Client: Which surface of MraZ, a transcriptional regulator from Cyclobacteriaceae, does this 76-residue minibinder cover?

The target is: MGKFSSEYYCKLDAKGRLTLPAKLKAAMPESFGSELVMRRGFDPCLVLYPYNEYRKLDNKVSGLDDFDPKQRNFKRSFYRGNTEVELDAAGRFLIPKPLLGFAGIEREVIVVGMGNTMEVWDPARYNDFLINDPEEFAGQAREYLSDSK

The starting binder is: SFLEDAIRRLLRPRGRLRLVFRNLTPDALAALMAMVRELARDDDVESILVEKQPTPDGGTDVVLTMKAAGAPDDDQ

The predicted pose of the binder on its target:
Amino acid sequence: MGKFSSEYYCKLDAKGRLTLPAKLKAAMPESFGSELVMRRGFDPCLVLYPYNEYRKLDNKVSGLDDFDPKQRNFKRSFYRGNTEVELDAAGRFLIPKPLLGFAGIEREVIVVGMGNTMEVWDPARYNDFLINDPEEFAGQAREYLSDSK
Amino acid sequence: SFLEDAIRRLLRPRGRLRLVFRNLTPDALAALMAMVRELARDDDVESILVEKQPTPDGGTDVVLTMKAAGAPDDDQ
């Protein structure tokens, strides 16, 4: 069961490090300690994977067909700039500048729990990306979470 | 603002502060979130957890859980 939820308003320190909020740190799988993989999201944000979750995705992507030019290019784009990060004793990790540039992050950050993963967003981008209409959200809940099956 | 200053005064000695706002209108929610952004910029604030829930009246309940910089992790 995914353990990461909620929104945390945070900021980078002067060295570009982010302190992982305590509730998210406590939700980390014990078997992998403090190891995370950070990558460019499919949305204009960063994604943090506990290592066990990254391995599941990596197993699928590494198995793509290197002889197919489209799949090969997808693999290249997927692995580009993936960064293994480790939480320090204070629960901080460094976000490399290229990833900050991709996500448009200067200092302010929202960390968002997404079940098995977390996202790191610039606040303005995050707000623009959210569904703000309750009727639209309810409609998607019926469509995506229907018990009719 | 008065509320921001009060929050800072309460947070510093406690290390943590939990605030509950019930049934906010969209305008009040936007004002609260602007305040959250200002508080999150403060070097004395490590993080602000924001938990939102819609109400039957069409408003929003918000719970803020704030941690001061340097406060111990809540593992108890």

Consultant: It covers the target strand from Glu7 to Lys11 and its surroundings. The binder's second strand pairs with it, through backbone hydrogen bonds from Ile48 to target Tyr9 and from Val50 to target Glu7. The binder's second helix lies over Tyr9 and reaches target Arg107 and Glu108. All structures and binding outcomes here are computed predictions, not measurements.

Client: Is it true that R41H, D43Q and D73I together leave binding unaffected?

Consultant: No, predicted binding drops. In the starting design, helix residue Arg41 forms a salt bridge with target Glu108, loop residue Asp43 forms one with target Arg107, and Asp73 only grazes target Ala22. Losing charge pairs may hurt, but this candidate has no reliable modelled placement to show it. The start remains the parent, the design we build on.

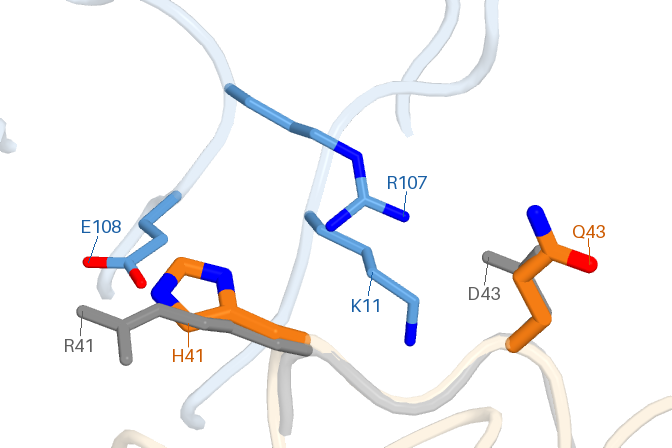
R41H and D43Q, laid onto the parent's pose near target Lys11, Arg107 and Glu108, with old side chains gray, new ones orange and target residues blue. Throughout, dashed lines are the polar contacts of just the one model drawn; only those that persist from model to model count as bonds in the text.

Client: How would you categorise S47G?

Consultant: Affinity-enhancing, in the prediction. Ser47, on the pairing strand, brushes target Tyr9 and Cys10, and glycine brushes Tyr8 as well. Having no side chain may let the strand settle closer, though such faint contacts prove little. This becomes the parent.

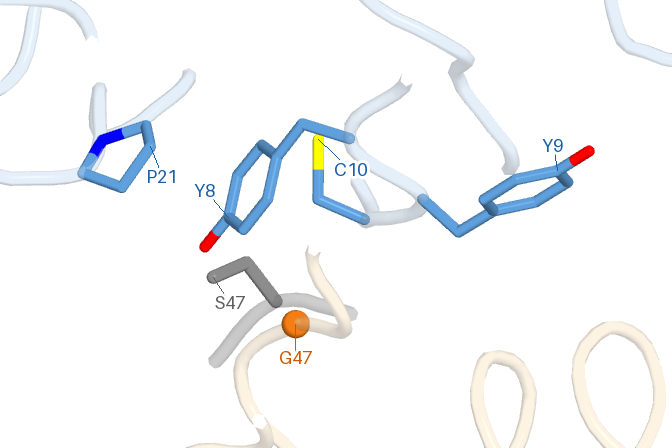
S47G beside target Tyr8, Tyr9, Cys10 and Pro21.

Client: Would a candidate with R8A, G47S and V63T bind less well than the parent?

Consultant: Yes, it is predicted to bind less well. Binder positions 8 and 63 make no steady target contact before or after. Serine at 47 gives up the light touch on target Tyr8, and binder Glu51 loses its salt bridge to target Lys23. Undoing the glycine is the likely cause, so Gly47 stays.

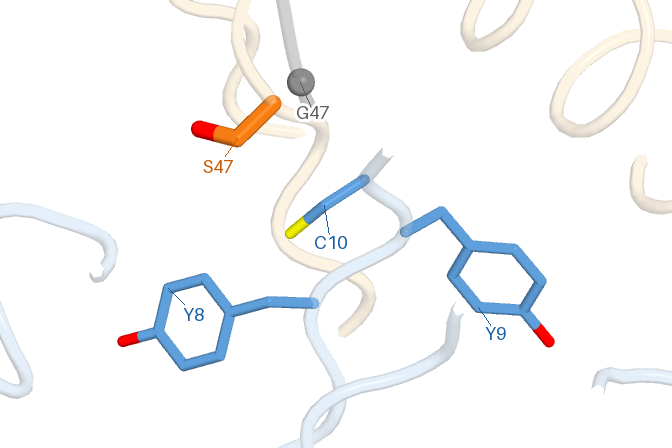
G47S beside target Tyr8, Tyr9 and Cys10.

Client: Do I48V and E51D leave binding unchanged?

Consultant: No, predicted binding rises. Both lie on the pairing strand. Val48 keeps the backbone bond to target Tyr9. Glu51 rests against target Lys23 and pairs with its charge; the shorter Asp51 keeps that salt bridge and adds a hydrogen bond to target Ser6. That could explain the gain, though valine may contribute. Both enter the parent.

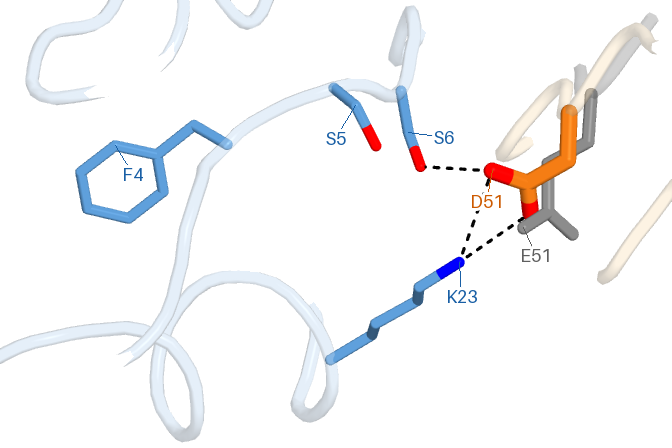
E51D among target Phe4, Ser5, Ser6 and Lys23.

Client: Where do you class L19V, R41A and V63I?

Consultant: As affinity-neutral in the model, so the parent stands. Binder positions 19 and 63 have no steady target contact either way. Ala41 gives up arginine's salt bridge to target Glu108 and backbone bond to target Arg107, merely skimming that area. Arginine therefore seems dispensable.

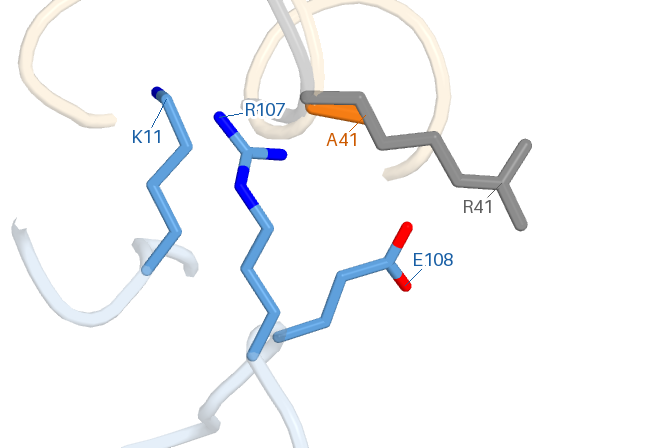
R41A near target Lys11, Arg107 and Glu108.

Client: Would V45N with L49S bind less well?

Consultant: Yes, far less well by prediction. The parent's loop residue Val45 makes a backbone hydrogen bond to target Lys11, while Leu49 on the strand nestles against target Ser6, Tyr8 and Lys23. A small polar serine would probably leave that patch uncovered, but the candidate finds no dependable fit, and neither substitution is kept.

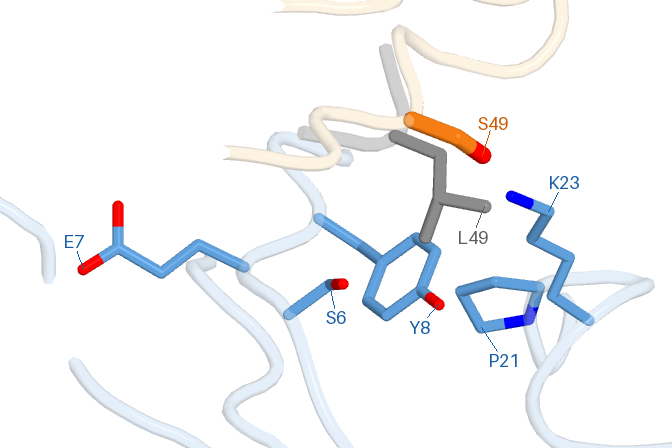
L49S near target Ser6, Glu7, Tyr8, Pro21 and Lys23.

Client: Is binding indifferent to R41K plus L49K?

Consultant: No, it is predicted to fall sharply. Lys41 still touches target Arg107 and Glu108, but without the salt bridge. Lys49 reaches target Ser6 and Tyr8 but no longer Lys23, and binder Asp51 loses its bridge to Lys23 too. Binder Val48 gains some packing on target Tyr9. I suspect the new positive charge at 49 repels Lys23. The parent stays.

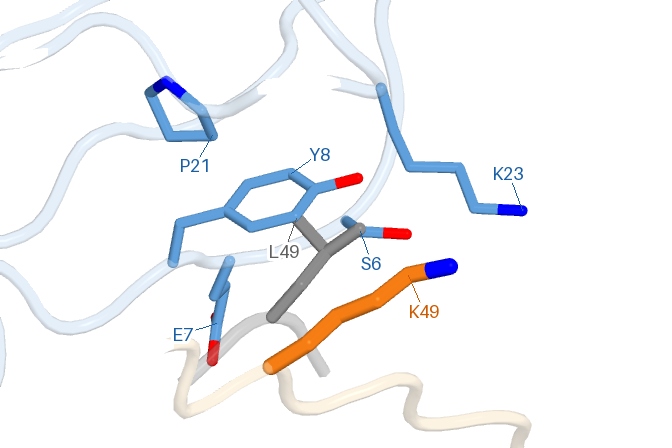
L49K near target Ser6, Glu7, Tyr8, Pro21 and Lys23.

Client: Which category fits E46I?

Consultant: Strongly affinity-reducing, as computed, so we keep Glu46. It opens the pairing strand and leans on target Thr19, and with isoleucine no trustworthy complex emerges. A branched, nonpolar side chain may suit this spot near target Lys11 poorly, but that one contact hardly explains so large a loss.

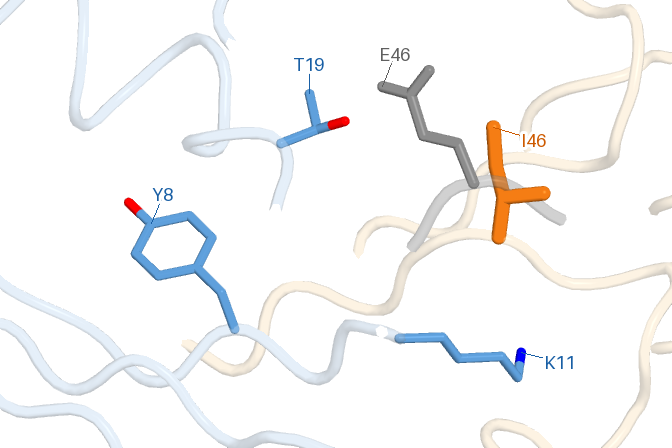
E46I near target Tyr8, Lys11 and Thr19.

Client: Would A40Q, V50D and K52Y bind less well than the parent?

Consultant: Yes, the expected binding is much weaker, with no convincing placement. The parent's Ala40 and Val50 both pack against target Tyr9, and its Lys52 forms a salt bridge with target Glu7. The candidate plausibly crowds the aromatic ring and puts a charge beside it, while removing Glu7's partner. The causes can't be separated, and none of the three is kept.

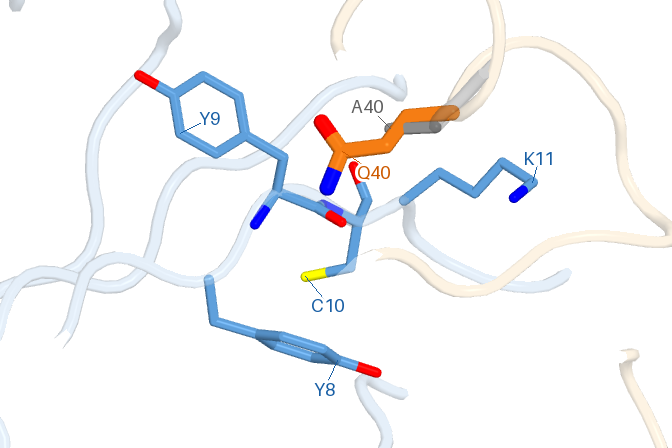
A40Q, laid onto the parent's pose, beside target Tyr8, Tyr9, Cys10 and Lys11.

Client: Is it true that M33L, R37E and L49A make no difference?

Consultant: No, modelled binding drops steeply. On the helix, Leu33 only grazes target Tyr9, where methionine packs against it. Glu37 touches Tyr9 and hydrogen-bonds to target Asn127, but lacks arginine's bridge to target Glu108. Ala49 retains only target Tyr8. The bridges from binder Arg41 and Asp51 go too. Thinner packing and lost charge pairs probably add up, and the parent stays.

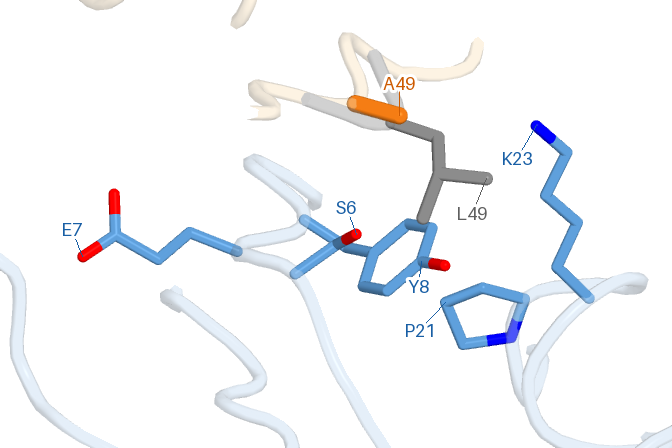
L49A near target Ser6, Glu7, Tyr8, Pro21 and Lys23.

Client: Categorise A40W with V48S.

Consultant: Heavily affinity-reducing, in the prediction, and not adopted. Binder Ala40 sits against target Tyr9 and bonds through its backbone to target Lys11, likely leaving little room for tryptophan. Serine favors a strand less than valine does, which could loosen the pairing of 48 with Tyr9. Both ideas are tentative, since the model can't place this candidate confidently.

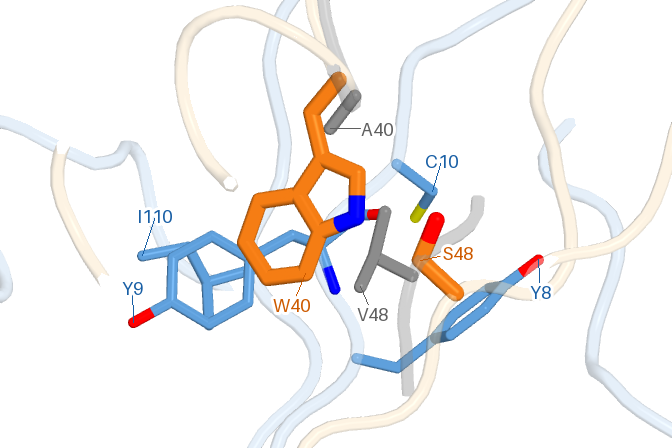
A40W and V48S, laid onto the parent's pose, near target Tyr8, Tyr9, Cys10 and Ile110.

Client: Would R41K with D43E bind less well?

Consultant: No, about as well by prediction, so the parent is unchanged. Lys41 keeps the salt bridge to target Glu108, though not the backbone bond to target Arg107. Glu43 loses aspartate's bridge to Arg107 and just brushes target Lys11. This edge seems forgiving, which also points to L49K as the main trouble in the earlier pairing with R41K.

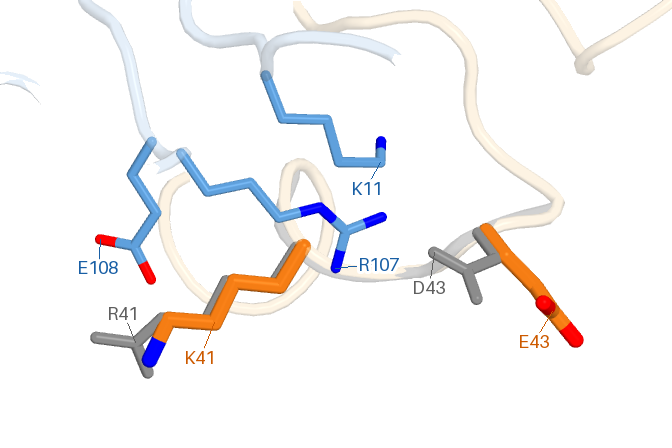
R41K and D43E near target Lys11, Arg107 and Glu108.

Client: Do R41A, G47S and K52M leave binding unaffected?

Consultant: No, predicted binding falls a long way, and no reliable pose remains. The candidate removes the side chains that pair with target Glu108 and Glu7, and restores a side chain at 47 beside target Tyr9 and Cys10. Since Ala41 is tolerated in another candidate, I suspect the other two substitutions or the combination. We keep the parent.

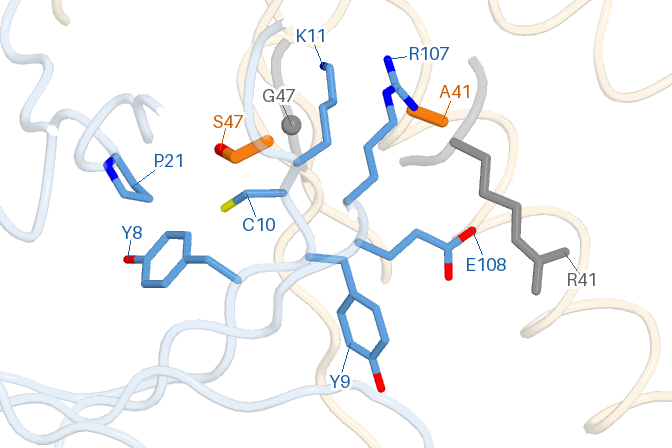
R41A and G47S with target Tyr8, Tyr9, Cys10, Lys11, Pro21, Arg107 and Glu108.

Client: How do you class R37D with D51E?

Consultant: Affinity-reducing, as modelled, so neither is kept. Asp37 has no steady contact where arginine pairs with target Glu108, and binder Arg41 loses its bridge there too. Glu51 holds target Lys23 but drops the hydrogen bond to target Ser6. An acid near Glu108 and the lost bond could both cost something.

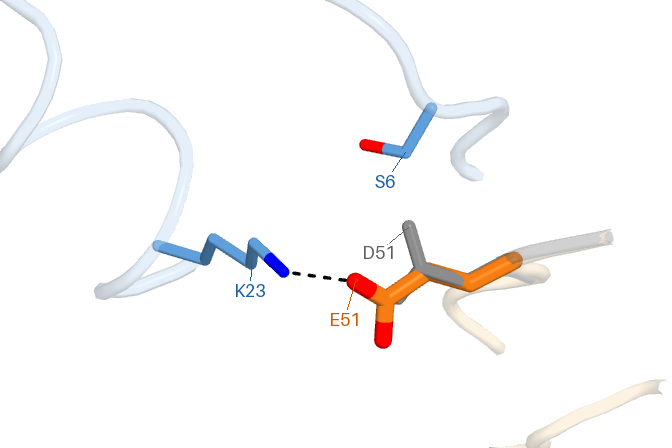
D51E beside target Ser6 and Lys23.

Client: Would R37Y, A40E and L49T bind less well than the parent?

Consultant: Yes, far less well in the prediction, with no dependable arrangement on the target. Tyr37 cannot replace the charge pair with target Glu108, Glu40 brings bulk and charge toward target Tyr9, and Thr49 probably covers less of target Tyr8 and Lys23 than leucine. Any of these might be responsible. The parent stays.

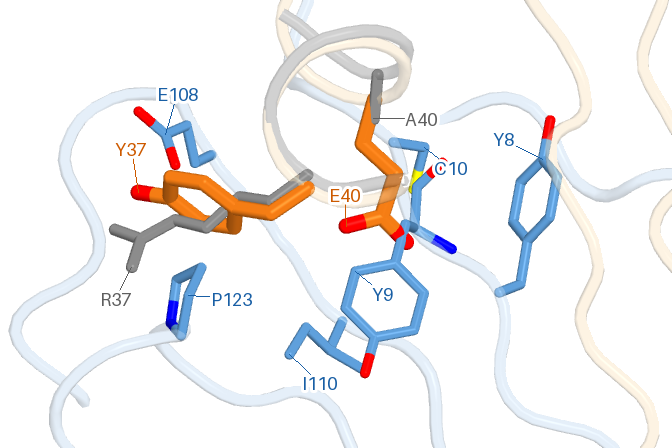
A40E and R37Y, laid onto the parent's pose, near target Tyr8, Tyr9, Cys10, Glu108, Ile110 and Pro123.

Client: Is it true that D51L leaves binding as it is?

Consultant: No, it is predicted to weaken. Leucine rests on target Ser6 but can supply neither aspartate's hydrogen bond to it nor the salt bridge to target Lys23. Binder Leu49 also loses touch with Ser6. This lone substitution suggests that the site wants polar pairing, and Asp51 stays.

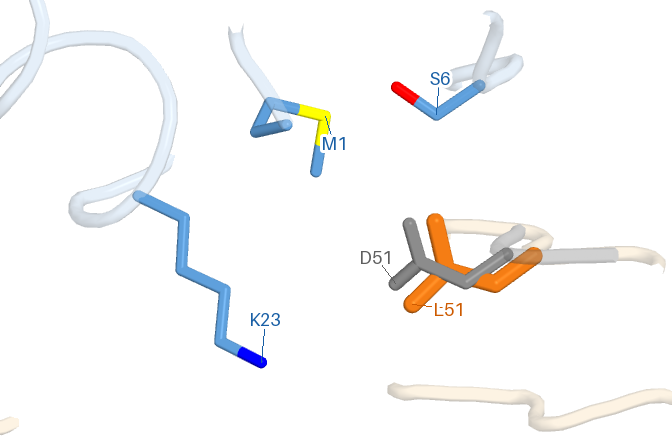
D51L near target Met1, Ser6 and Lys23.

Client: Which category do R41A, D42Q and Q53A fall into?

Consultant: Affinity-enhancing, as computed, and all three enter the parent. Ala41 loses the bridge to target Glu108 but keeps the backbone bond to target Arg107. In the loop, Gln42 keeps aspartate's backbone bond to target Lys11. Binder position 53 has no steady contact before or after. These contacts don't explain the gain, and no one substitution can take the credit.

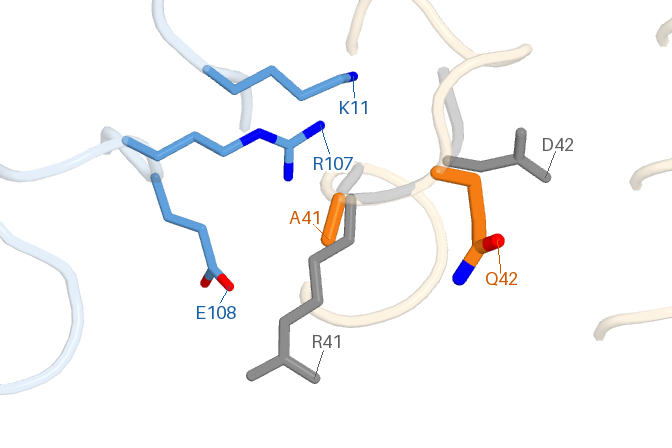
R41A and D42Q near target Lys11, Arg107 and Glu108.

Client: Which design is best overall?

Consultant: That last candidate, carrying R41A, D42Q, S47G, I48V, E51D and Q53A. It is predicted to bind far better than the start, with a confidently modelled interface.

Its sequence is: SFLEDAIRRLLRPRGRLRLVFRNLTPDALAALMAMVRELAAQDDVEGVLVDKAPTPDGGTDVVLTMKAAGAPDDDQ

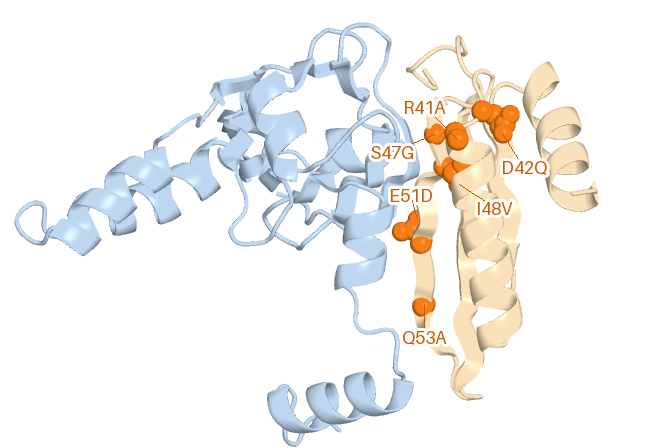
The whole final complex, with the target pale blue, the binder pale orange and side chains that differ from the start as orange spheres.

Client: So what does this target want from a binder?

Consultant: The predictions favor a strand paired with target Glu7 and Tyr9 through binder Val50 and Val48, with nonpolar Met33, Val36, Val50 and a small Ala40 around the Tyr9 ring. Binder backbone at 40, 42 and 45 holds target Lys11. Along the strand, they favor glutamate over isoleucine at 46, glycine over serine at 47, leucine at 49 against target Tyr8 and Lys23, and aspartate at 51 for target Ser6 and Lys23. Binder Arg37 and Lys52 supply positive partners for target Glu108 and Glu7, while positions 41 and 43 appear more tolerant.

They argue against bulk at 40, an acid at 37 or 50, small or positive residues at 49, and leucine at 51. The preferences at 46, 47 and 51 rest on single substitutions; the rest come from combinations and are less certain.